Scientist: The target is a HEPN domain protein from Desulfobacterales, possibly just one domain of it: MRHSVLSWLQACEEDLAATKVLMQSKLATGAACFHAQQCVEKSFKAVLEEHTKKVPKIHDLSKLLYEVEKYITVEVDTLIIDKLNMLYIESRYPGAFGYLPEGKPGIEDVEQFYDFAKYIYKTIKAYLEQ

The starting design is a 77-residue minibinder: SEELREVLRSDLRTMQEFFPEEFEELGVDIDQIAETLSEEAAESFLDSFAGLMAARDQDPEEMRAIAREILEAALAN

This is the structural model for those sequences.
């Protein structure tokens, strides 16, 4: 496995660990969701780093997933992808970061995002280590 | 908790990579902030940082101003 791919996976693991720490706080739910989104984004980018010469510099998880699916099949709940994408869309100006259409993410949202990020990371890591 | 302090250090280092001038101008000591912020202030900083990073591809000058405000709030605590 190339050093650049390992670097992406290490960054994913750090984001997942940060999510786990932050999800224990009602005050840091935005930060927890951000790190969960980053874990998923970087997991997808690790796949693209393995298979291509150029990893897109984008945050759109749907676009990244489309490219990733050319190389692996991952069972993905697209509702969760859409929610994670909304964190970036709704934070396009400084005072409204980390928001879902119904407002700041709750603990239940963070738990869902953490479980999803962990699933994606572990699935992709196992694929890349084969 | 020590785990929260580690997340804070890591995110402060990431923020410094994107906003090095603001860190230099304000004299930010990452280790000092990570050790001295209350847990509530640390959580507030981390939420603000997440929003900044989610929006960082927008107007660079506005993003630098927001980064400075976030750092000034942390230093005031």
């Amino acid at each position: 496995m190339r050093h650049s791919v390992l670097s992406w996976l290490q960054a994913c693991e750090e984001d997942l660990a940060a999510t786990k720490v932050l999800m224990q706080s009602k005050l840091a739910t935005g930060a927890a969701c951000f790190h969960a989104q980053q874990c998923v984004e970087k997991s997808f980018k690790a796949v693209l780093e393995e298979h291509t010469k150029k990893v897109p510099k984008i945050h759109d998880l749907s676009k990244l997933l489309y490219e990733v699916e050319k190389y692996i099949t991952v069972e993905v709940d697209t509702l969760i992808i859409d929610k994670l994408n909304m964190l970036y869309i709704e934070s396009r100006y400084p005072g409204a970061f980390g928001y879902l259409p119904e407002g700041k993410p709750g603990i239940e949202d963070v738990e869902q995002f953490y479980d999803f990020a962990k699933y994606i990371y572990k699935t992709i890591k196992a694929y890349l280590e084969q | 908790s020590e785990e929260l302090r580690e997340v804070l250090r890591s995110d402060l280092r990431t923020m410094q990579e994107f906003f090095p001038e603001e860190f230099e101008e304000l004299g930010v000591d990452i280790d000092q902030i990570a050790e001295t912020l209350s847990e509530e202030a640390a959580e507030s900083f981390l939420d603000s940082f997440a929003g900044l990073m989610a929006a960082r591809d927008q107007d660079p000058e506005e993003m630098r101003a927001i980064a400075r405000e976030i750092l000034e709030a942390a230093l005031a605590n």

Where do they meet?

Colleague: Binder helix 1 lies against the target's Ala18, Val21, Leu22 and His35. Helix 4 runs from the target's Ser25 loop past Gly30 and Ala31 to Phe34 and Tyr88. The structures and outcomes all come from computation, not experiment. Each round makes replacements in the reference, the best binder so far.

Scientist: Take Glu43 to Ala, Met53 to Ile and Asp57 to Glu. On the target, Glu43 hydrogen-bonds to Ser25, Met53 rests on Phe34 and Asp57 grazes His59. Predicted gain, loss or no change?

Colleague: Loss, so the reference stays. Ala43 touches target Leu27 and Ala28 but gives up the hydrogen bond, a plausible cost. Ile53 still meets Phe34, and Glu57 makes only faint contact.

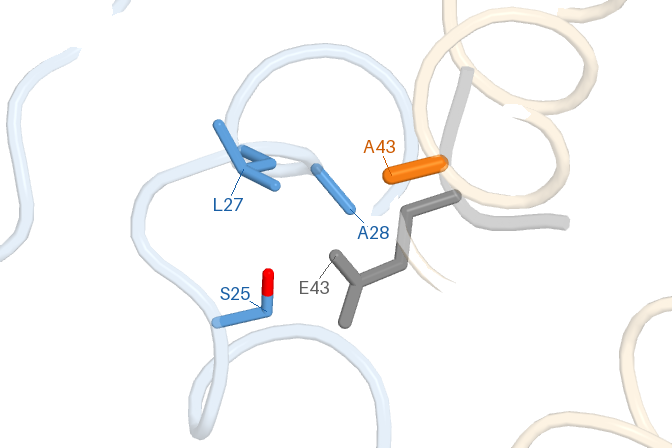
Glu43 to Ala beside target Ser25, Leu27 and Ala28, with the old side chain gray, the new one orange and target residues blue. The close-ups each come from a single predicted structure, whose polar contacts are dashed; the text follows the consensus of the predictions, so the two can differ.

Scientist: Next come Glu3 to Ala, Ile33 to Leu and Ser44 to Arg. Only Glu3 has a steady partner, target Val21. Is this variant predicted to outperform the reference?

Colleague: Yes, and all three carry forward. Ala3 keeps that contact, while the others stay off the target. A methyl may suit greasy Val21 better than a charge, but the replacements can't be separated.

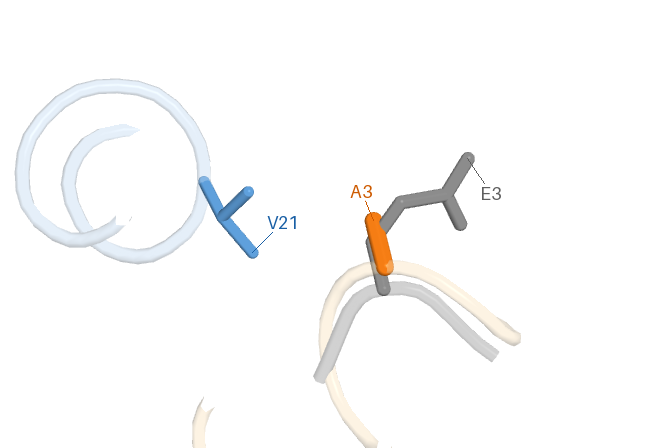
Glu3 to Ala beside target Val21.

Scientist: Consider Glu43 to Gln, Phe49 to Val and Ala50 to Tyr. Glu43 holds target Ser25, Phe49 has no lasting contact, and Ala50 sits against target Ala31, Phe34 and Phe97. Does the modelled binder hold more or less avidly?

Colleague: Much less avidly, it seems. Gln43 keeps the hydrogen bond. Tyr50 reaches the backbone of target Gly98 but loses Phe97, and binder Asp47 stops pressing on Gly30. The ring probably crowds a snug spot.

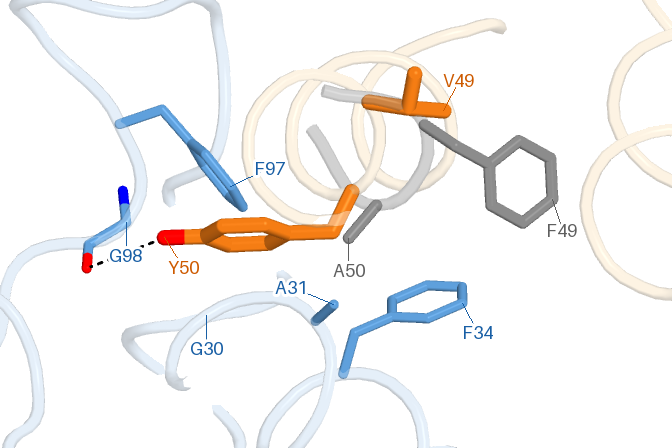
Ala50 to Tyr and Phe49 to Val, with target Gly30, Ala31, Phe34, Phe97 and Gly98.

Scientist: Now Phe49 to Ile and Ala55 to Gly, both without steady target contacts in this reference. Where does the prediction land?

Colleague: Above the reference, which it replaces. Gly55 brushes target Ser91, and binder Ala54 gains Phe34 while Ala50 loses Phe97. Helix 4 may settle differently, though the contacts offer no clear explanation.

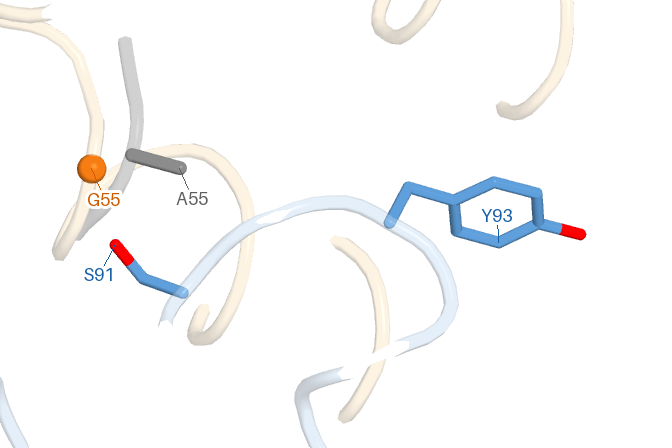
Ala55 to Gly near target Ser91 and Tyr93.

Scientist: Ala3 touches target Val21, while Glu62 and Glu69 in helix 5 have no steady partners. What would you expect from Ala3 to Val, Glu62 to Lys and Glu69 to Gly?

Colleague: Probably much weaker predicted binding. Val3 still meets Val21, but binder Val7 loses it, and binder Ile66 leaves target Tyr93. Extra bulk could displace helix 1, or glycine could loosen helix 5.

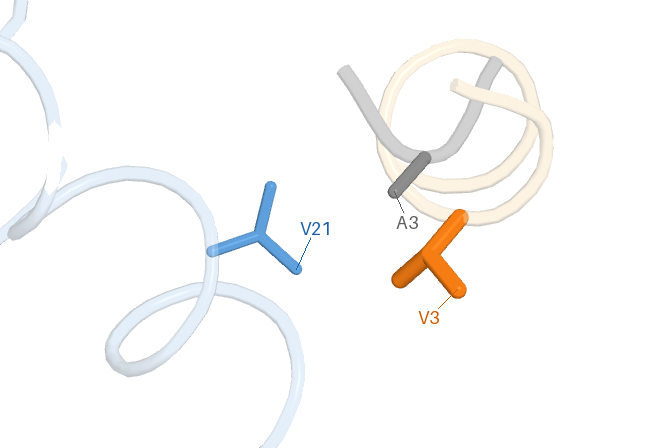
Ala3 to Val beside target Val21.

Scientist: Try Glu43 to Ile and Asp47 to Phe. Glu43 bonds to target Ser25; Asp47 bonds to the target backbone at Gly30 and Ala31 and forms a salt bridge with Lys104. The predicted consequence, briefly?

Colleague: Steep decline, with no reliable bound arrangement. Neither new side chain can accept hydrogen bonds, so the binder likely loses its polar anchors.

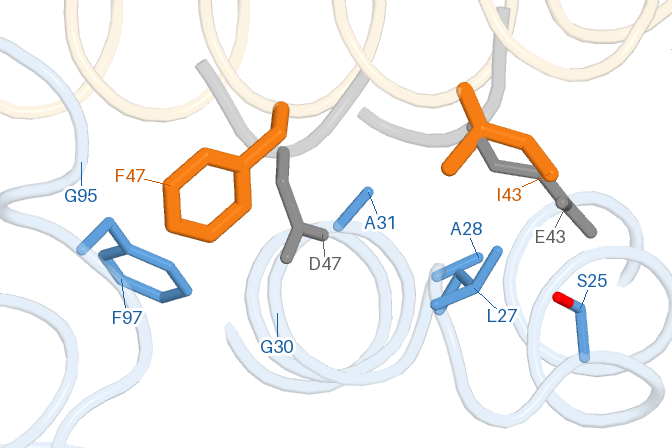
Asp47 to Phe and Glu43 to Ile, with target Ser25, Leu27, Ala28, Gly30, Ala31, Gly95 and Phe97.

Scientist: What about Ala3 to Gln, at the contact with target Val21, and Glu69 to Leu, off the interface? Predicted gain, loss or no change?

Colleague: A large loss. Gln3 keeps Val21, and binder Ala54 even picks up target Arg92, so the contacts don't account for it.

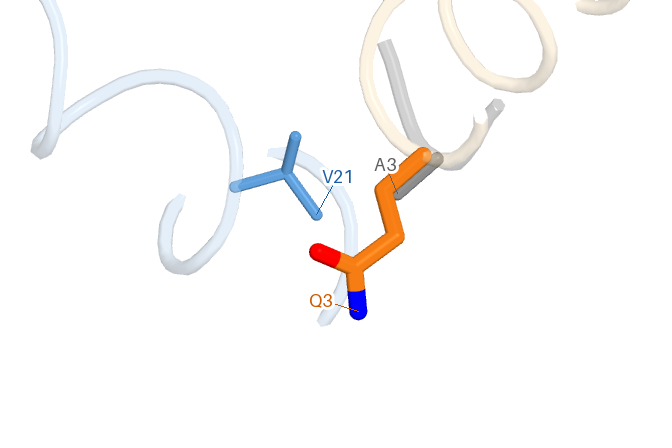
Ala3 to Gln beside target Val21.

Scientist: Then there's Glu43 to Gln, at target Ser25 and Leu27, with Ile70 to Val, which has no partner. Does that beat the reference in the model?

Colleague: No, it's on par, and the reference stays. Gln43 preserves both contacts, suggesting that reach and hydrogen bonding matter more here than charge. That also points to position 49 or 50 for the earlier loss involving Gln43.

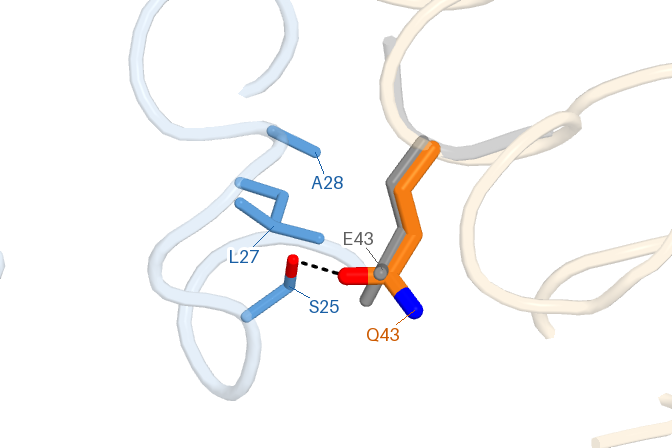
Glu43 to Gln beside target Ser25, Leu27 and Ala28.

Scientist: Take Phe45 to Ala, Gln58 to Asn and Ala73 to Glu. Only Gln58, in a loop, steadily touches the target, at Arg92. More or less avid in the prediction?

Colleague: More avid, it seems, and this becomes the reference. Asn58 merely skims target Ser91, the other two stay clear, and binder Ile66 loses Tyr93. These contacts leave the gain unexplained.

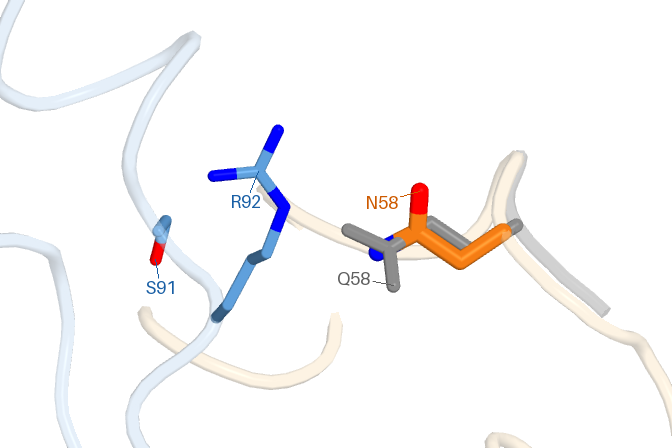
Gln58 to Asn near target Ser91 and Arg92.

Scientist: Next, Leu46 to Phe, Met53 to Glu and Ala54 to Tyr. On the target, Leu46 grazes Leu22 and Ala31, Met53 covers Phe34, and Ala54 nestles among Phe34, Tyr88 and Phe97. Where is this predicted to land?

Colleague: Far below the reference. Phe46 makes fuller contact, but Glu53 hardly reaches Phe34 and Tyr54 loses Phe97. The binder shifts, breaking Asp57's hydrogen bond to target His59. Bulk and charge likely fit this aromatic patch poorly.

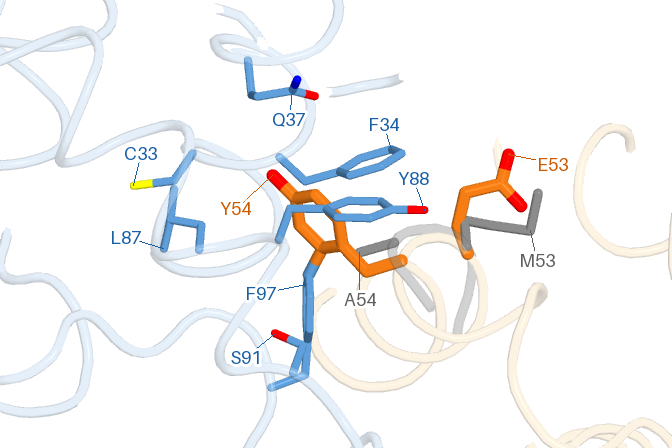
Ala54 to Tyr and Met53 to Glu, with target Cys33, Phe34, Gln37, Leu87, Tyr88, Ser91 and Phe97.

Scientist: Val7 lies against target Ala18, Val21 and Leu22. What do you expect from Val7 to Lys, with Leu46 to Met near target Leu22 and Met53 to His on target Phe34?

Colleague: Probably far weaker binding; the model finds no convincing placement. Burying lysine's charge in a hydrophobic patch is one likely cause.

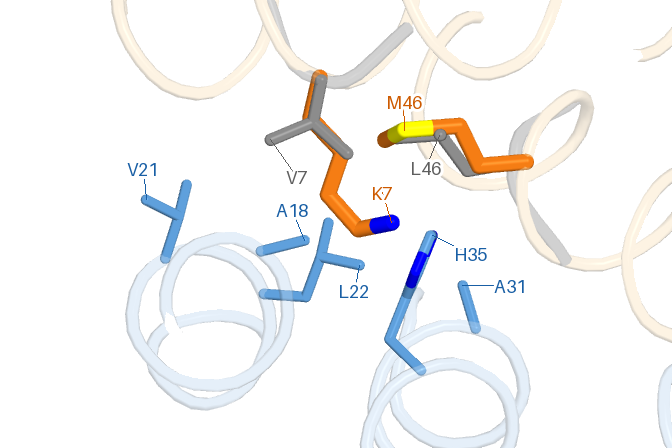
Val7 to Lys and Leu46 to Met, overlaid on the reference pose, with target Ala18, Val21, Leu22, Ala31 and His35.

Scientist: Now Glu43 to Trp, at the target's Ser25 loop, and Ala50 to Phe, against target Ala31, Phe34 and Phe97. The predicted effect, in brief?

Colleague: Sharp decline, without a dependable docking position. Trp43 can't mimic glutamate's hydrogen bonding, and position 50 again seems too tight for a ring.

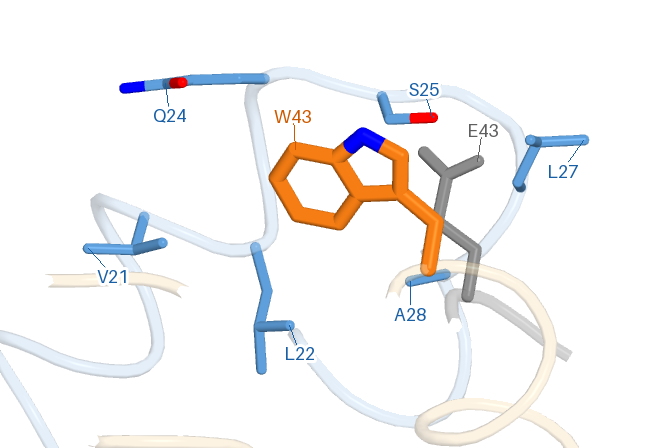
Glu43 to Trp, with target Val21, Leu22, Gln24, Ser25, Leu27 and Ala28.

Scientist: Consider Ala3 to Phe, Glu43 to Asp and Ala54 to Gly, at target Val21, Ser25 and the aromatic patch respectively. Computed gain, loss or no change?

Colleague: A large loss. Phe3 keeps Val21, but Asp43 appears too short for Ser25, and Gly54 scarcely touches the rings. Alanine's methyl probably fills useful space there.

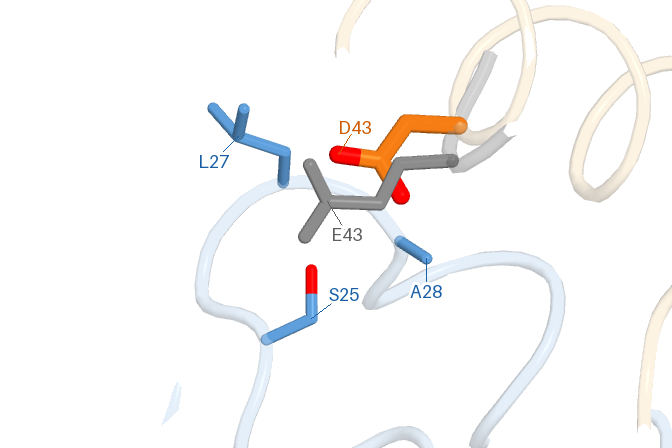
Glu43 to Asp beside target Ser25, Leu27 and Ala28.

Scientist: Try Val7 to Tyr, Ser48 to Val and Ala54 to Tyr. Val7 and Ala54 sit on their hydrophobic patches, and Ser48 shares a backbone hydrogen bond with target Gly95. Is that predicted to outperform the reference?

Colleague: No, it falls far short, and no trustworthy complex emerges. All three add bulk at close contacts, so crowding is plausible.

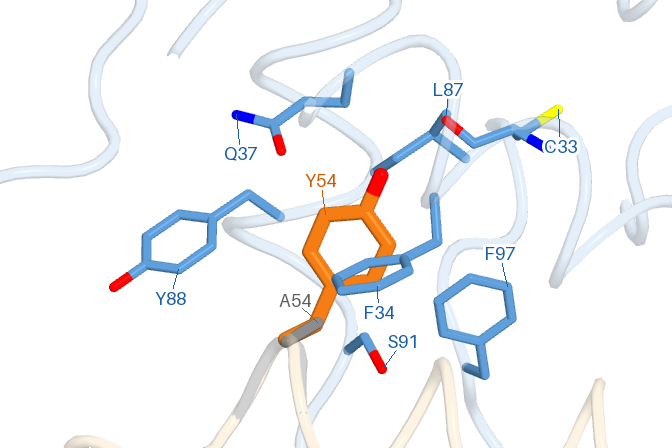
Ala54 to Tyr, with target Cys33, Phe34, Gln37, Leu87, Tyr88, Ser91 and Phe97.

Scientist: And Glu43 to Arg with Asp57 to Asn? The old residues hydrogen-bond to target Ser25 and His59. More or less avid, as modelled?

Colleague: Less avid, it seems. Arg43 still lies along the Ser25 loop, but both hydrogen bonds vanish, which may explain the drop.

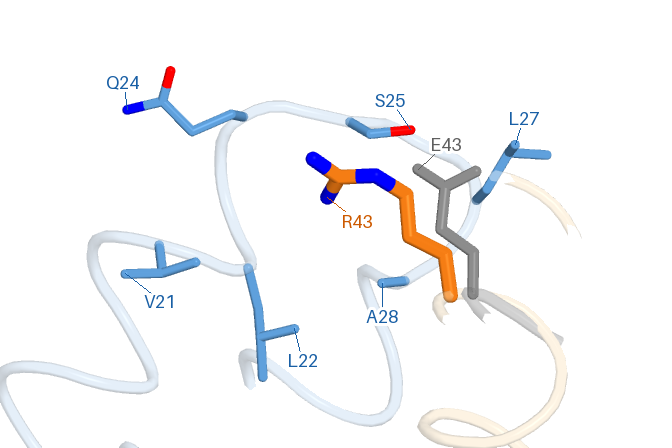
Glu43 to Arg, with target Val21, Leu22, Gln24, Ser25, Leu27 and Ala28.

Scientist: Take Asp11 to Asn, Asp47 to Ala and Asp57 to Asn. On the target, Asp11 bonds to His35, Asp47 to Gly30, Ala31 and Lys104, and Asp57 to His59. Where does the prediction put this one?

Colleague: Far below the reference. Asn11 keeps its bond, but Ala47 and Asn57 lose theirs, and the binder shifts. Asp47 is the likeliest missing piece, since its carboxylate can engage both backbone NH groups and a lysine.

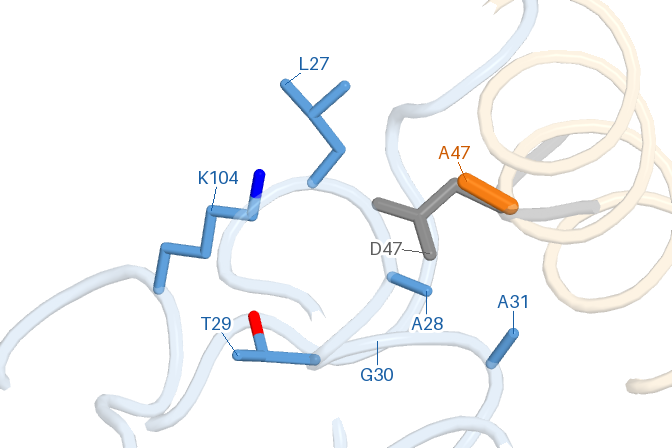
Asp47 to Ala, with target Leu27, Ala28, Thr29, Gly30, Ala31 and Lys104.

Scientist: Which design comes out best overall?

Colleague: The one carrying Glu3 to Ala, Ile33 to Leu, Ser44 to Arg, Phe45 to Ala, Phe49 to Ile, Ala55 to Gly, Gln58 to Asn and Ala73 to Glu. It is predicted to bind far better than the start, with a confidently modelled interface: SEALREVLRSDLRTMQEFFPEEFEELGVDIDQLAETLSEEAAERALDSIAGLMAGRDNDPEEMRAIAREILEEALAN

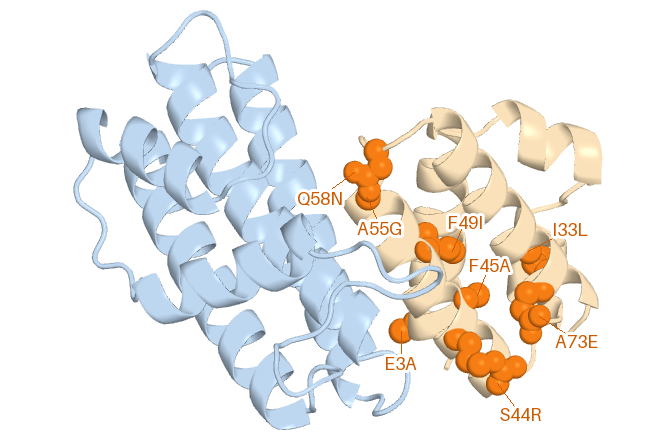
The final complex, with the target pale blue, the binder pale orange and the side chains changed from the start as orange spheres.

Scientist: So what does this target want from a binder?

Colleague: Replacements always came in groups, so individual roles are inferred. The predictions favor Asp47 against the target's Gly30, Ala31 and Lys104, and glutamate or glutamine at 43 for Ser25. The best design also hydrogen-bonds through Asp11, Ser48's backbone, Arg56 and Asp57 to target His35, Gly95, Tyr88 and His59, respectively.

They favor compact hydrophobic side chains elsewhere: Ala3 and Val7 on the target's Val21 patch, and Ala50 and Ala54 against its aromatic rings, with the longer Met53 covering Phe34. They disfavor rings at binder positions 7, 50 and 54, charge on the hydrophobic patches, and giving up the hydrogen bonds at 43 and 47. The predicted gains come with changes at the rim or away from the target, leaving those central residues in place.